User: What is the starting design, and how does it sit on its target?

Target: MNLDPDALSVGDDLPTFHVDDLDRTQIVRYLGASGDFNPLHHDDEFSRAAGQDGVIVPGMLVAGFASAAVTDWVPIDAVDRFRTRFVGTVRPGDSLRVSGTVAEVETDRTGNTTTVEISITVDTADGATVLEGDATISP

Starting binder: ESPKEFFKKYYGIEFDDDDDGDDYEKEMILMGMAASKVLENSDDPEDKELAKKMLKGYELMLKLQ

Predicted complex (target, then binder):
Amino acid sequence: MNLDPDALSVGDDLPTFHVDDLDRTQIVRYLGASGDFNPLHHDDEFSRAAGQDGVIVPGMLVAGFASAAVTDWVPIDAVDRFRTRFVGTVRPGDSLRVSGTVAEVETDRTGNTTTVEISITVDTADGATVLEGDATISP
Amino acid sequence: ESPKEFFKKYYGIEFDDDDDGDDYEKEMILMGMAASKVLENSDDPEDKELAKKMLKGYELMLKLQ
């Protein structure tokens, strides 16, 4: 789905991108296909020894969900910047929501939108934020 | 908190003091792309659709590197 930049206003919430019940099978599939074999992602005892409460989801998988949401909102070639910051961890079985809010809109002298700034979060269903980000859109 | 600091803190990945964090981030993006390409060939329609969206997302991230 592609949004109309001229219809966006500061404070607008963009359509939410959902990933429901990110279970161990999905995580293992990602590890095998990506080549990321860090035992933090597949060995509960290793992860607990490292100070976690069991295995944790790879951060780049979570970033991939955030970037997928952005490309679901706008065409790739309209994105000038996309930044993320990991602020929490994701556990097997978590459901995730990628949320975007219009933070800024710039227009030219004829009223046409030239730039949109989007604030992004990824949250678990329990309400914990695990990733923060922003994107700059130039239609 | 930078990707380098986050990965060290939560994932235990150590960087050399001489390392360019951009090279590491690019490698991680490429791993995600590889996974998306493999999963795009899944027989499960929901997994296939998600994989297509993930591939576009990683393509965006790689483009902006």
């Amino acid at each position: 789905m592609n949004l109309d930049p001229d219809a966006l206003s500061v404070g607008d919430d963009l359509p939410t991108f959902h990933v429901d019940d990110l279970d161990r099978t999905q995580i293992v599939r990602y590890l095998g296909a990506s080549g990321d074999f860090n035992p933090l992602h597949h060995d509960d005892e290793f992860s607990r020894a490292a100070g976690q409460d069991g295995v944790i989801v790879p951060g780049m998988l979570v970033a991939g969900f955030a970037s997928a949401a952005v490309t679901d909102w706008v065409p790739i070639d309209a994105v000038d910047r996309f930044r993320t910051r990991f602020v929490g961890t994701v556990r097997p079985g978590d459901s995730l929501r990628v949320s975007g809010t219009v933070a800024e809109v710039e227009t030219d002298r004829t009223g046409n939108t030239t730039t949109v700034e989007i604030s992004i979060t990824v949250d678990t269903a329990d309400g914990a934020t695990v990733l923060e980000g922003d994107a700059t859109i130039s239609p | 908190e930078s990707p380098k600091e986050f990965f060290k803190k939560y994932y235990g990945i150590e960087f050399d003091d001489d390392d360019d964090g951009d090279d590491y981030e690019k490698e991680m993006i490429l791993m995600g792309m590889a996974a998306s390409k493999v999963l795009e060939n899944s027989d499960d329609p929901e997994d296939k659709e998600l994989a297509k969206k993930m591939l576009k997302g990683y393509e965006l991230m790689l483009k902006l590197q």

Reply: It is a 65-residue minibinder against a Natrialbaceae dehydratase, possibly one domain of that protein. Its first helix touches target His41, Phe86 and Thr89, its second lies against the target helix carrying Tyr30 and Ala33, and its third runs along target Met60 to Asp72 and reaches Phe82. Every structure here is computed, and each verdict on binding is a prediction drawn from those structures.

User: Binder Lys53 rests against target Phe17 and Asp72, forming a salt bridge with the latter. Is binding preserved in the Lys53His variant?

Reply: No, predicted binding is reduced. Histidine still touches Phe17, but the salt bridge becomes a hydrogen bond. A shorter, mostly neutral side chain is probably a poorer partner for the aspartate.

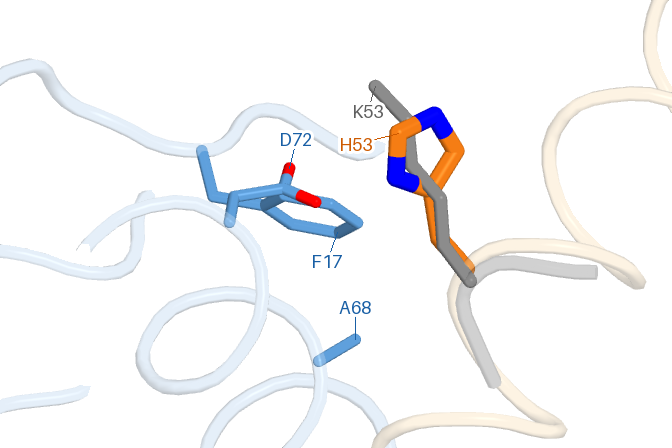
Lys53His near target Phe17, Ala68 and Asp72, with the old side chain gray, the new one orange and target residues blue. In every panel, a dashed line is a polar contact in that particular model; the text follows the consensus of the predictions, so the two can differ.

User: Binder Lys63 only grazes target Ile76 and Asp77. Is Lys63Thr bad news for binding?

Reply: Yes, modelled binding suffers. Threonine makes no lasting contact. So little is lost that the contacts hardly explain it, though threonine's lower helix propensity may contribute.

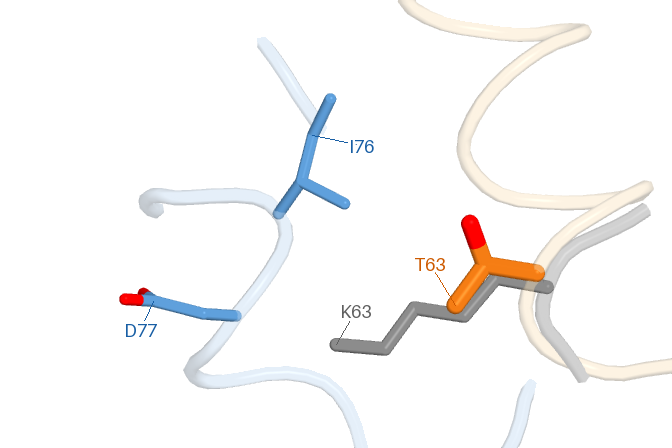
Lys63Thr beside target Ile76 and Asp77.

User: Binder Glu46 has no stable contact with the target. Does binding survive Glu46Lys intact?

Reply: Yes, and it is predicted to improve, making this the best design so far. Lysine makes no stable contact either, so any explanation is indirect. A positive charge may simply suit this acidic target better.

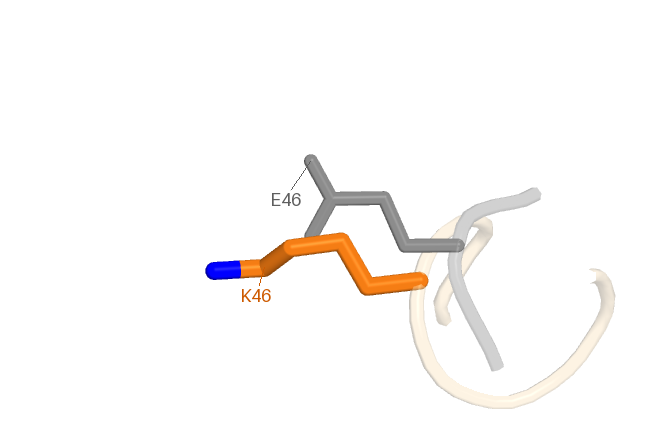
Glu46Lys, with no target residue close enough to draw.

User: Binder Ala34 brushes target Ala33, Ala35 sits against target Tyr30, Ala33 and Ser34, and Met61 contacts target Met60, Ala63, Ser67 and Phe82. Are Ala34Gly, Ala35Leu and Met61Leu together beneficial?

Reply: No, they are predicted to be strongly detrimental. The binder shifts: Gly34 loses touch, Leu35 meets target Ile27, Tyr30 and Leu31, and Leu61 gives up target Met60. The second helix seems to be unseated, but no single substitution can be blamed.

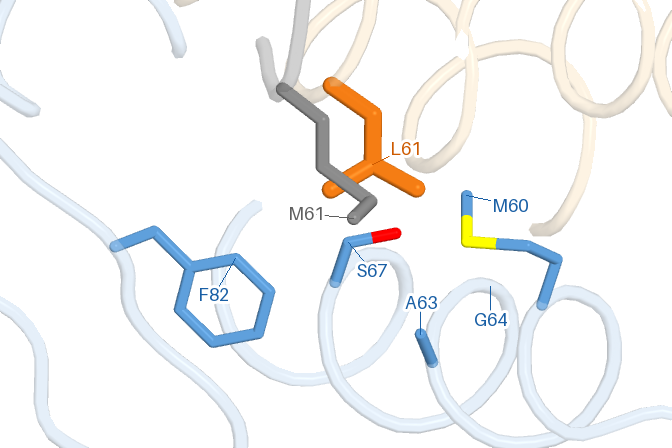
Met61Leu among target Met60, Ala63, Ser67 and Phe82.

User: Binder Ala35 has those same contacts, Lys56 leans on target Thr71, and Leu64 on target Arg81 and Phe82. Is binding preserved with Ala35His, Lys56Arg and Leu64Glu?

Reply: Preserved and improved, in the prediction, so all three join Lys46 in the best design so far. The pose shifts. His35 lies against target Tyr30 and Ala33, Arg56 adds hydrogen bonds to the backbone of target Ile76 and Val79, and Glu64 keeps only target Arg81. Binder Lys53 leaves target Phe17 for Ser67, Ala68 and Thr71. The added polar contacts may help, though this variant alone cannot divide the credit.

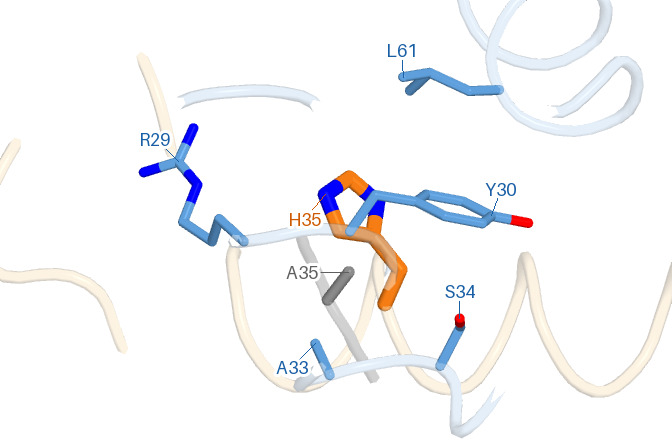
Ala35His near target Arg29, Tyr30, Ala33 and Ser34.

User: Binder Ala34 skims target Ala33 and Ser34, His35 touches target Tyr30 and Ala33, and Tyr58 lies on target Met60 and Gly64, hydrogen bonding to the Met60 backbone. Are Ala34Ile, His35Ala and Tyr58Phe bad news?

Reply: Yes, predicted binding suffers badly. Ile34 only grazes the target, Ala35 adds target Ser34, and Phe58 stays in place without the hydrogen bond. Losing the tyrosine hydroxyl and the histidine ring could both matter.

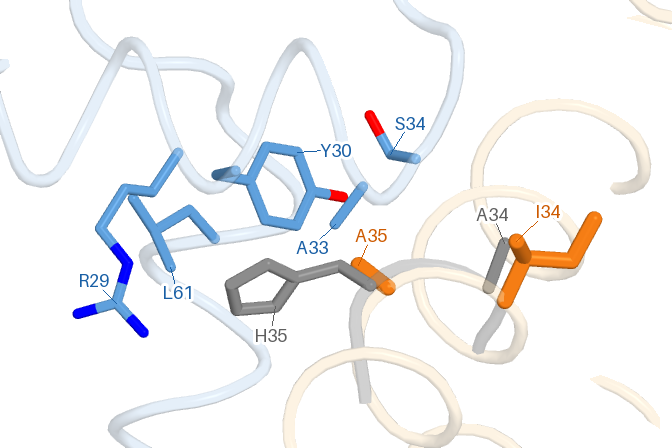
His35Ala and Ala34Ile near target Tyr30, Ala33 and Ser34.

User: Binder Lys53 contacts target Ser67, Ala68, Thr71 and Asp72, Met54 covers target Gly64 and Phe65, and Tyr58 holds target Met60 and Gly64. Does binding survive Lys53Met, Met54Leu and Tyr58Gly?

Reply: No, it is predicted to weaken sharply, and no reliable pose emerges. Removing a charge and an aromatic ring while reshaping the residue between them probably strips too much from the third helix.

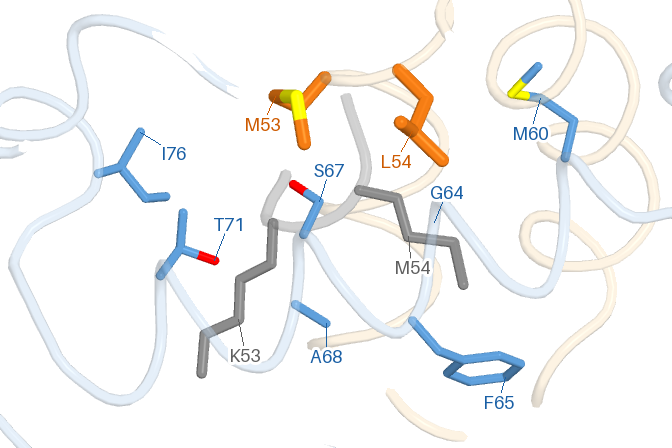
Lys53Met and Met54Leu laid onto the earlier pose, near target Gly64, Phe65, Ala68 and Thr71.

User: Can Met54Leu alone, where the methionine covers target Gly64 and Phe65, be regarded as beneficial?

Reply: No, it is strongly detrimental in the model. Leucine touches the same residues, but the binder shifts, and its Lys53 loses target Ser67 and Ala68. Target Gly64 has no side chain, so the surface there may suit slender, flexible methionine better than branched leucine.

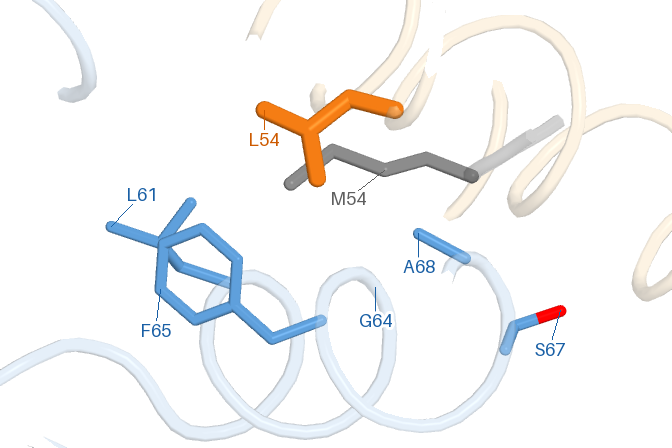
Met54Leu against target Gly64 and Phe65.

User: Binder His35 rests on target Tyr30 and Ala33. Is binding preserved with just His35Ala?

Reply: No, predicted binding is reduced, and His35 stays. Alanine reaches both residues plus target Ser34, while binder Leu50 loses target Phe65. Histidine therefore seems to contribute to the earlier gain, perhaps by filling this spot more fully.

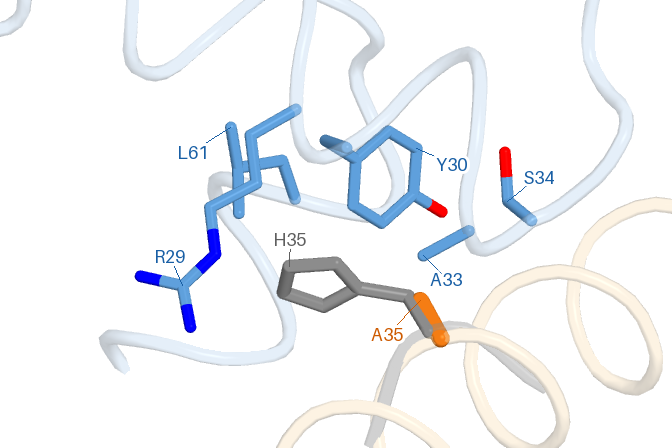
His35Ala near target Tyr30, Ala33 and Ser34.

User: Binder Met28 grazes target Tyr30, Asp36 and Met60, Asp47 forms a salt bridge with target Arg29, and Met54 covers target Gly64 and Phe65. Are Met28Lys, Asp47Gly and Met54Ala bad news?

Reply: Yes, expected binding falls steeply, with no dependable pose. The salt bridge and the methionine's bulk disappear together, and either loss could be responsible.

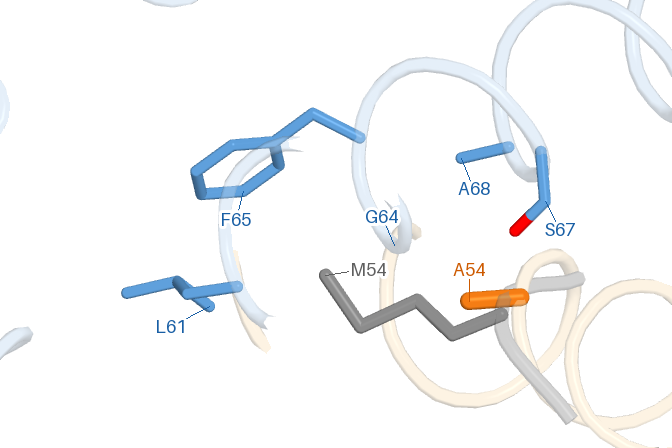
Met54Ala near target Leu61, Gly64 and Phe65.

User: Binder Gly32 lightly touches target Tyr30 and Met60, Lys53 pairs with target Asp72, and Met54 lies on target Gly64 and Phe65. Does binding survive Gly32Asn, Lys53Ala and Met54Ala?

Reply: No, it weakens greatly in the prediction, and the binder cannot be placed with confidence. The alanines likely remove neighboring anchors, while asparagine may crowd the space by the glycine.

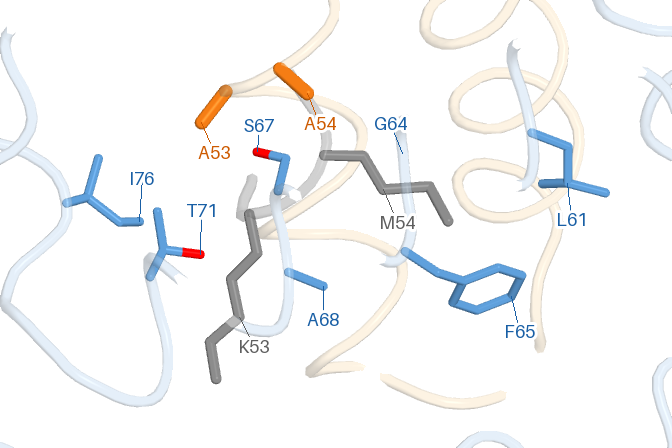
Lys53Ala and Met54Ala laid onto the earlier pose, near target Gly64, Phe65, Ala68 and Thr71.

User: Binder Glu1 brushes target Phe86 and Val87, Asp47 pairs with target Arg29, and Gly57 hydrogen bonds through its backbone to target Ser67. Are Glu1Gln, Asp47Glu and Gly57Ala beneficial?

Reply: No, they are predicted to be very detrimental. Gln1 stays peripheral and Glu47 keeps the salt bridge. Ala57 presses on target Ser67 and Phe82 without the hydrogen bond, and binder Lys53 and Arg56 each lose a hydrogen bond too. The added methyl may hold the helices apart, although it is not tested alone.

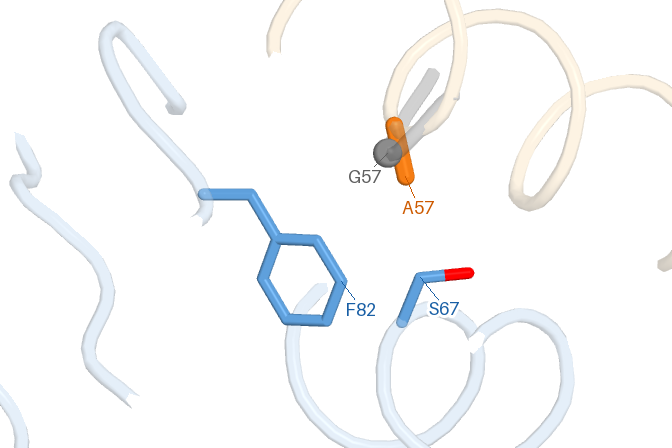
Gly57Ala beside target Ser67 and Phe82.

User: Binder Tyr11 contacts target Leu40 and His41 and hydrogen bonds to the histidine. Is binding preserved in the Tyr11Phe variant?

Reply: Yes, predicted binding is essentially preserved, though without a gain, so Tyr11 stays. Phenylalanine makes no persistent contact, suggesting that this site contributes little.

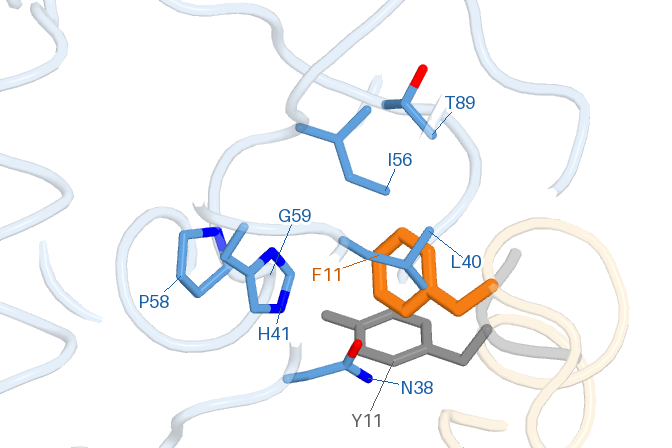
Tyr11Phe near target Leu40 and His41.

User: Binder Met28 skims target Tyr30, Asp36 and Met60, His35 meets target Tyr30 and Ala33, and Lys53 contacts target Ser67, Ala68, Thr71 and Asp72. Are Met28Glu, His35Ala and Lys53Met bad news?

Reply: Yes, modelled binding suffers heavily. The pose moves, Glu28 only grazes target Met60, Ala35 adds target Ser34, and Met53 touches just target Phe17. Binder Arg56 also loses its hydrogen bonds. His35Ala is already unfavorable, and losing the lysine's charge plausibly compounds it.

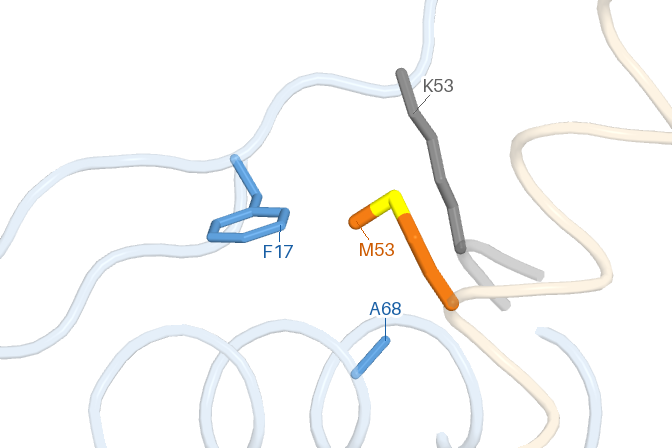
Lys53Met near target Phe17 and Ala68, with the old binder laid onto the new pose.

User: Binder Met31 lies on target Ser34 and Asp36, Val38 on target Ala33, and Gly57 hydrogen bonds to target Ser67. Does binding survive Met31Ile, Val38Ala and Gly57Leu?

Reply: No, it is predicted to weaken drastically, with no trustworthy pose. Leucine probably cannot fit where glycine approaches the target so closely, though the other substitutions may also cost packing.

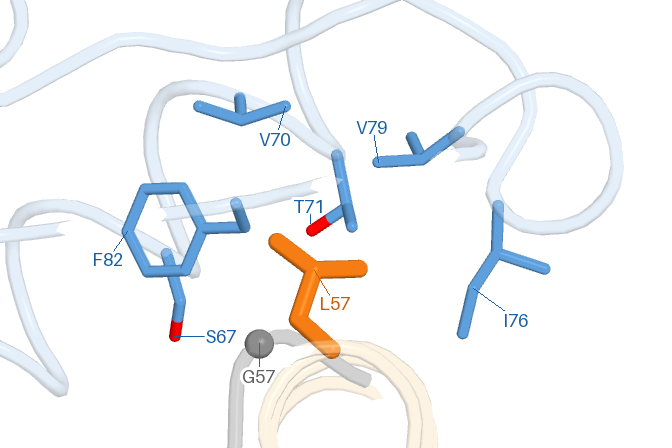
Gly57Leu among target Ser67, Val70, Val79 and Phe82.

User: Binder Glu25 brushes target Met60, Ala34 brushes target Ala33 and Ser34, and Tyr58 grips target Met60 and Gly64. Are Glu25Lys, Ala34Gln and Tyr58Glu beneficial?

Reply: No, the prediction is severely detrimental and yields no credible pose. One likely cause is the charged glutamate replacing a ring on a largely nonpolar patch, but the effects cannot be separated.

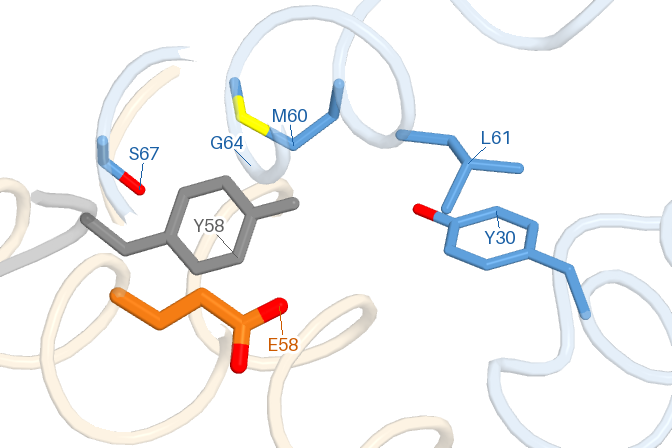
Tyr58Glu near target Met60, Leu61 and Gly64.

User: Binder Arg56 lies against target Thr71 and Ile76 and hydrogen bonds to the backbone of Ile76 and Val79. Is binding preserved with Arg56Lys?

Reply: Yes, essentially preserved in the prediction, so Arg56 is retained. Lysine makes the same hydrogen bonds. Either long, positive side chain seems adequate, which suggests arginine itself is not behind the earlier gain.

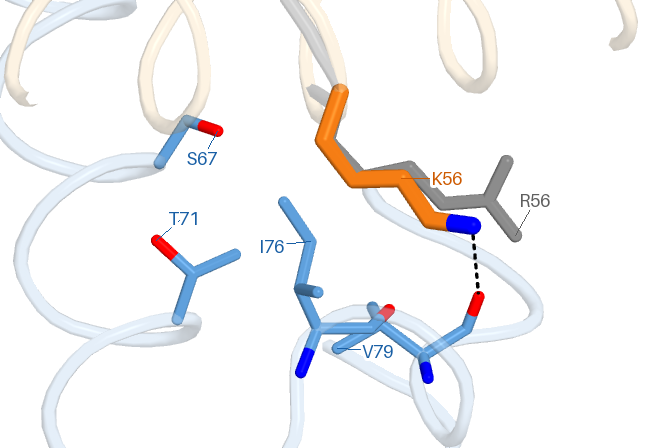
Arg56Lys beside target Thr71, Ile76 and Val79.

User: Which design is best overall?

Reply: The one carrying Ala35His, Glu46Lys, Lys56Arg and Leu64Glu. It is predicted to bind far better than the start, with a confidently modelled interface.

Final binder: ESPKEFFKKYYGIEFDDDDDGDDYEKEMILMGMAHSKVLENSDDPKDKELAKKMLRGYELMLKEQ

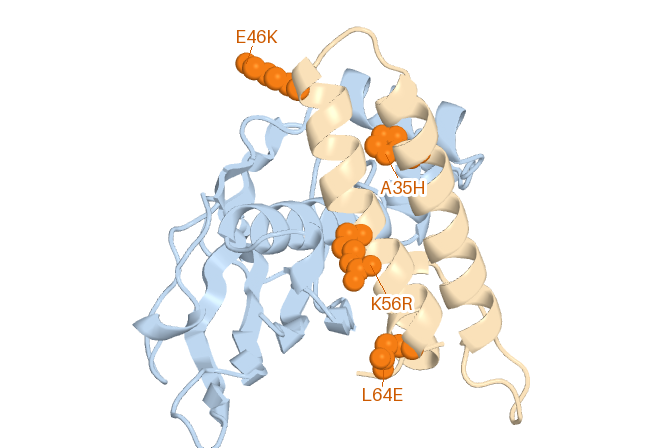
The final complex, with the target pale blue, the binder pale orange and the side chains that differ from the start as orange spheres.

User: What does this target want from a binder?

Reply: The predictions favor a closely fitted third helix. Single substitutions support methionine at binder position 54 over target Gly64 and Phe65, lysine at 53 for target Asp72, and either arginine or lysine at 56 for the backbone of target Ile76 and Val79. They also favor histidine at 35 on the second helix, against target Tyr30 and Ala33, and lysines at 46 and 63, for reasons the contacts leave unclear.

Combined substitutions suggest, less firmly, keeping binder Gly57 against target Ser67, Tyr58 on target Met60, and an acid at 47 for target Arg29. Binder Leu60 and Met61 add nonpolar contact with target Phe82, while position 11 tolerates either tyrosine or phenylalanine. The predictions disfavor branching or shortening at 54, losing the charge at 53, adding a side chain at 57, and giving up the tyrosine at 58.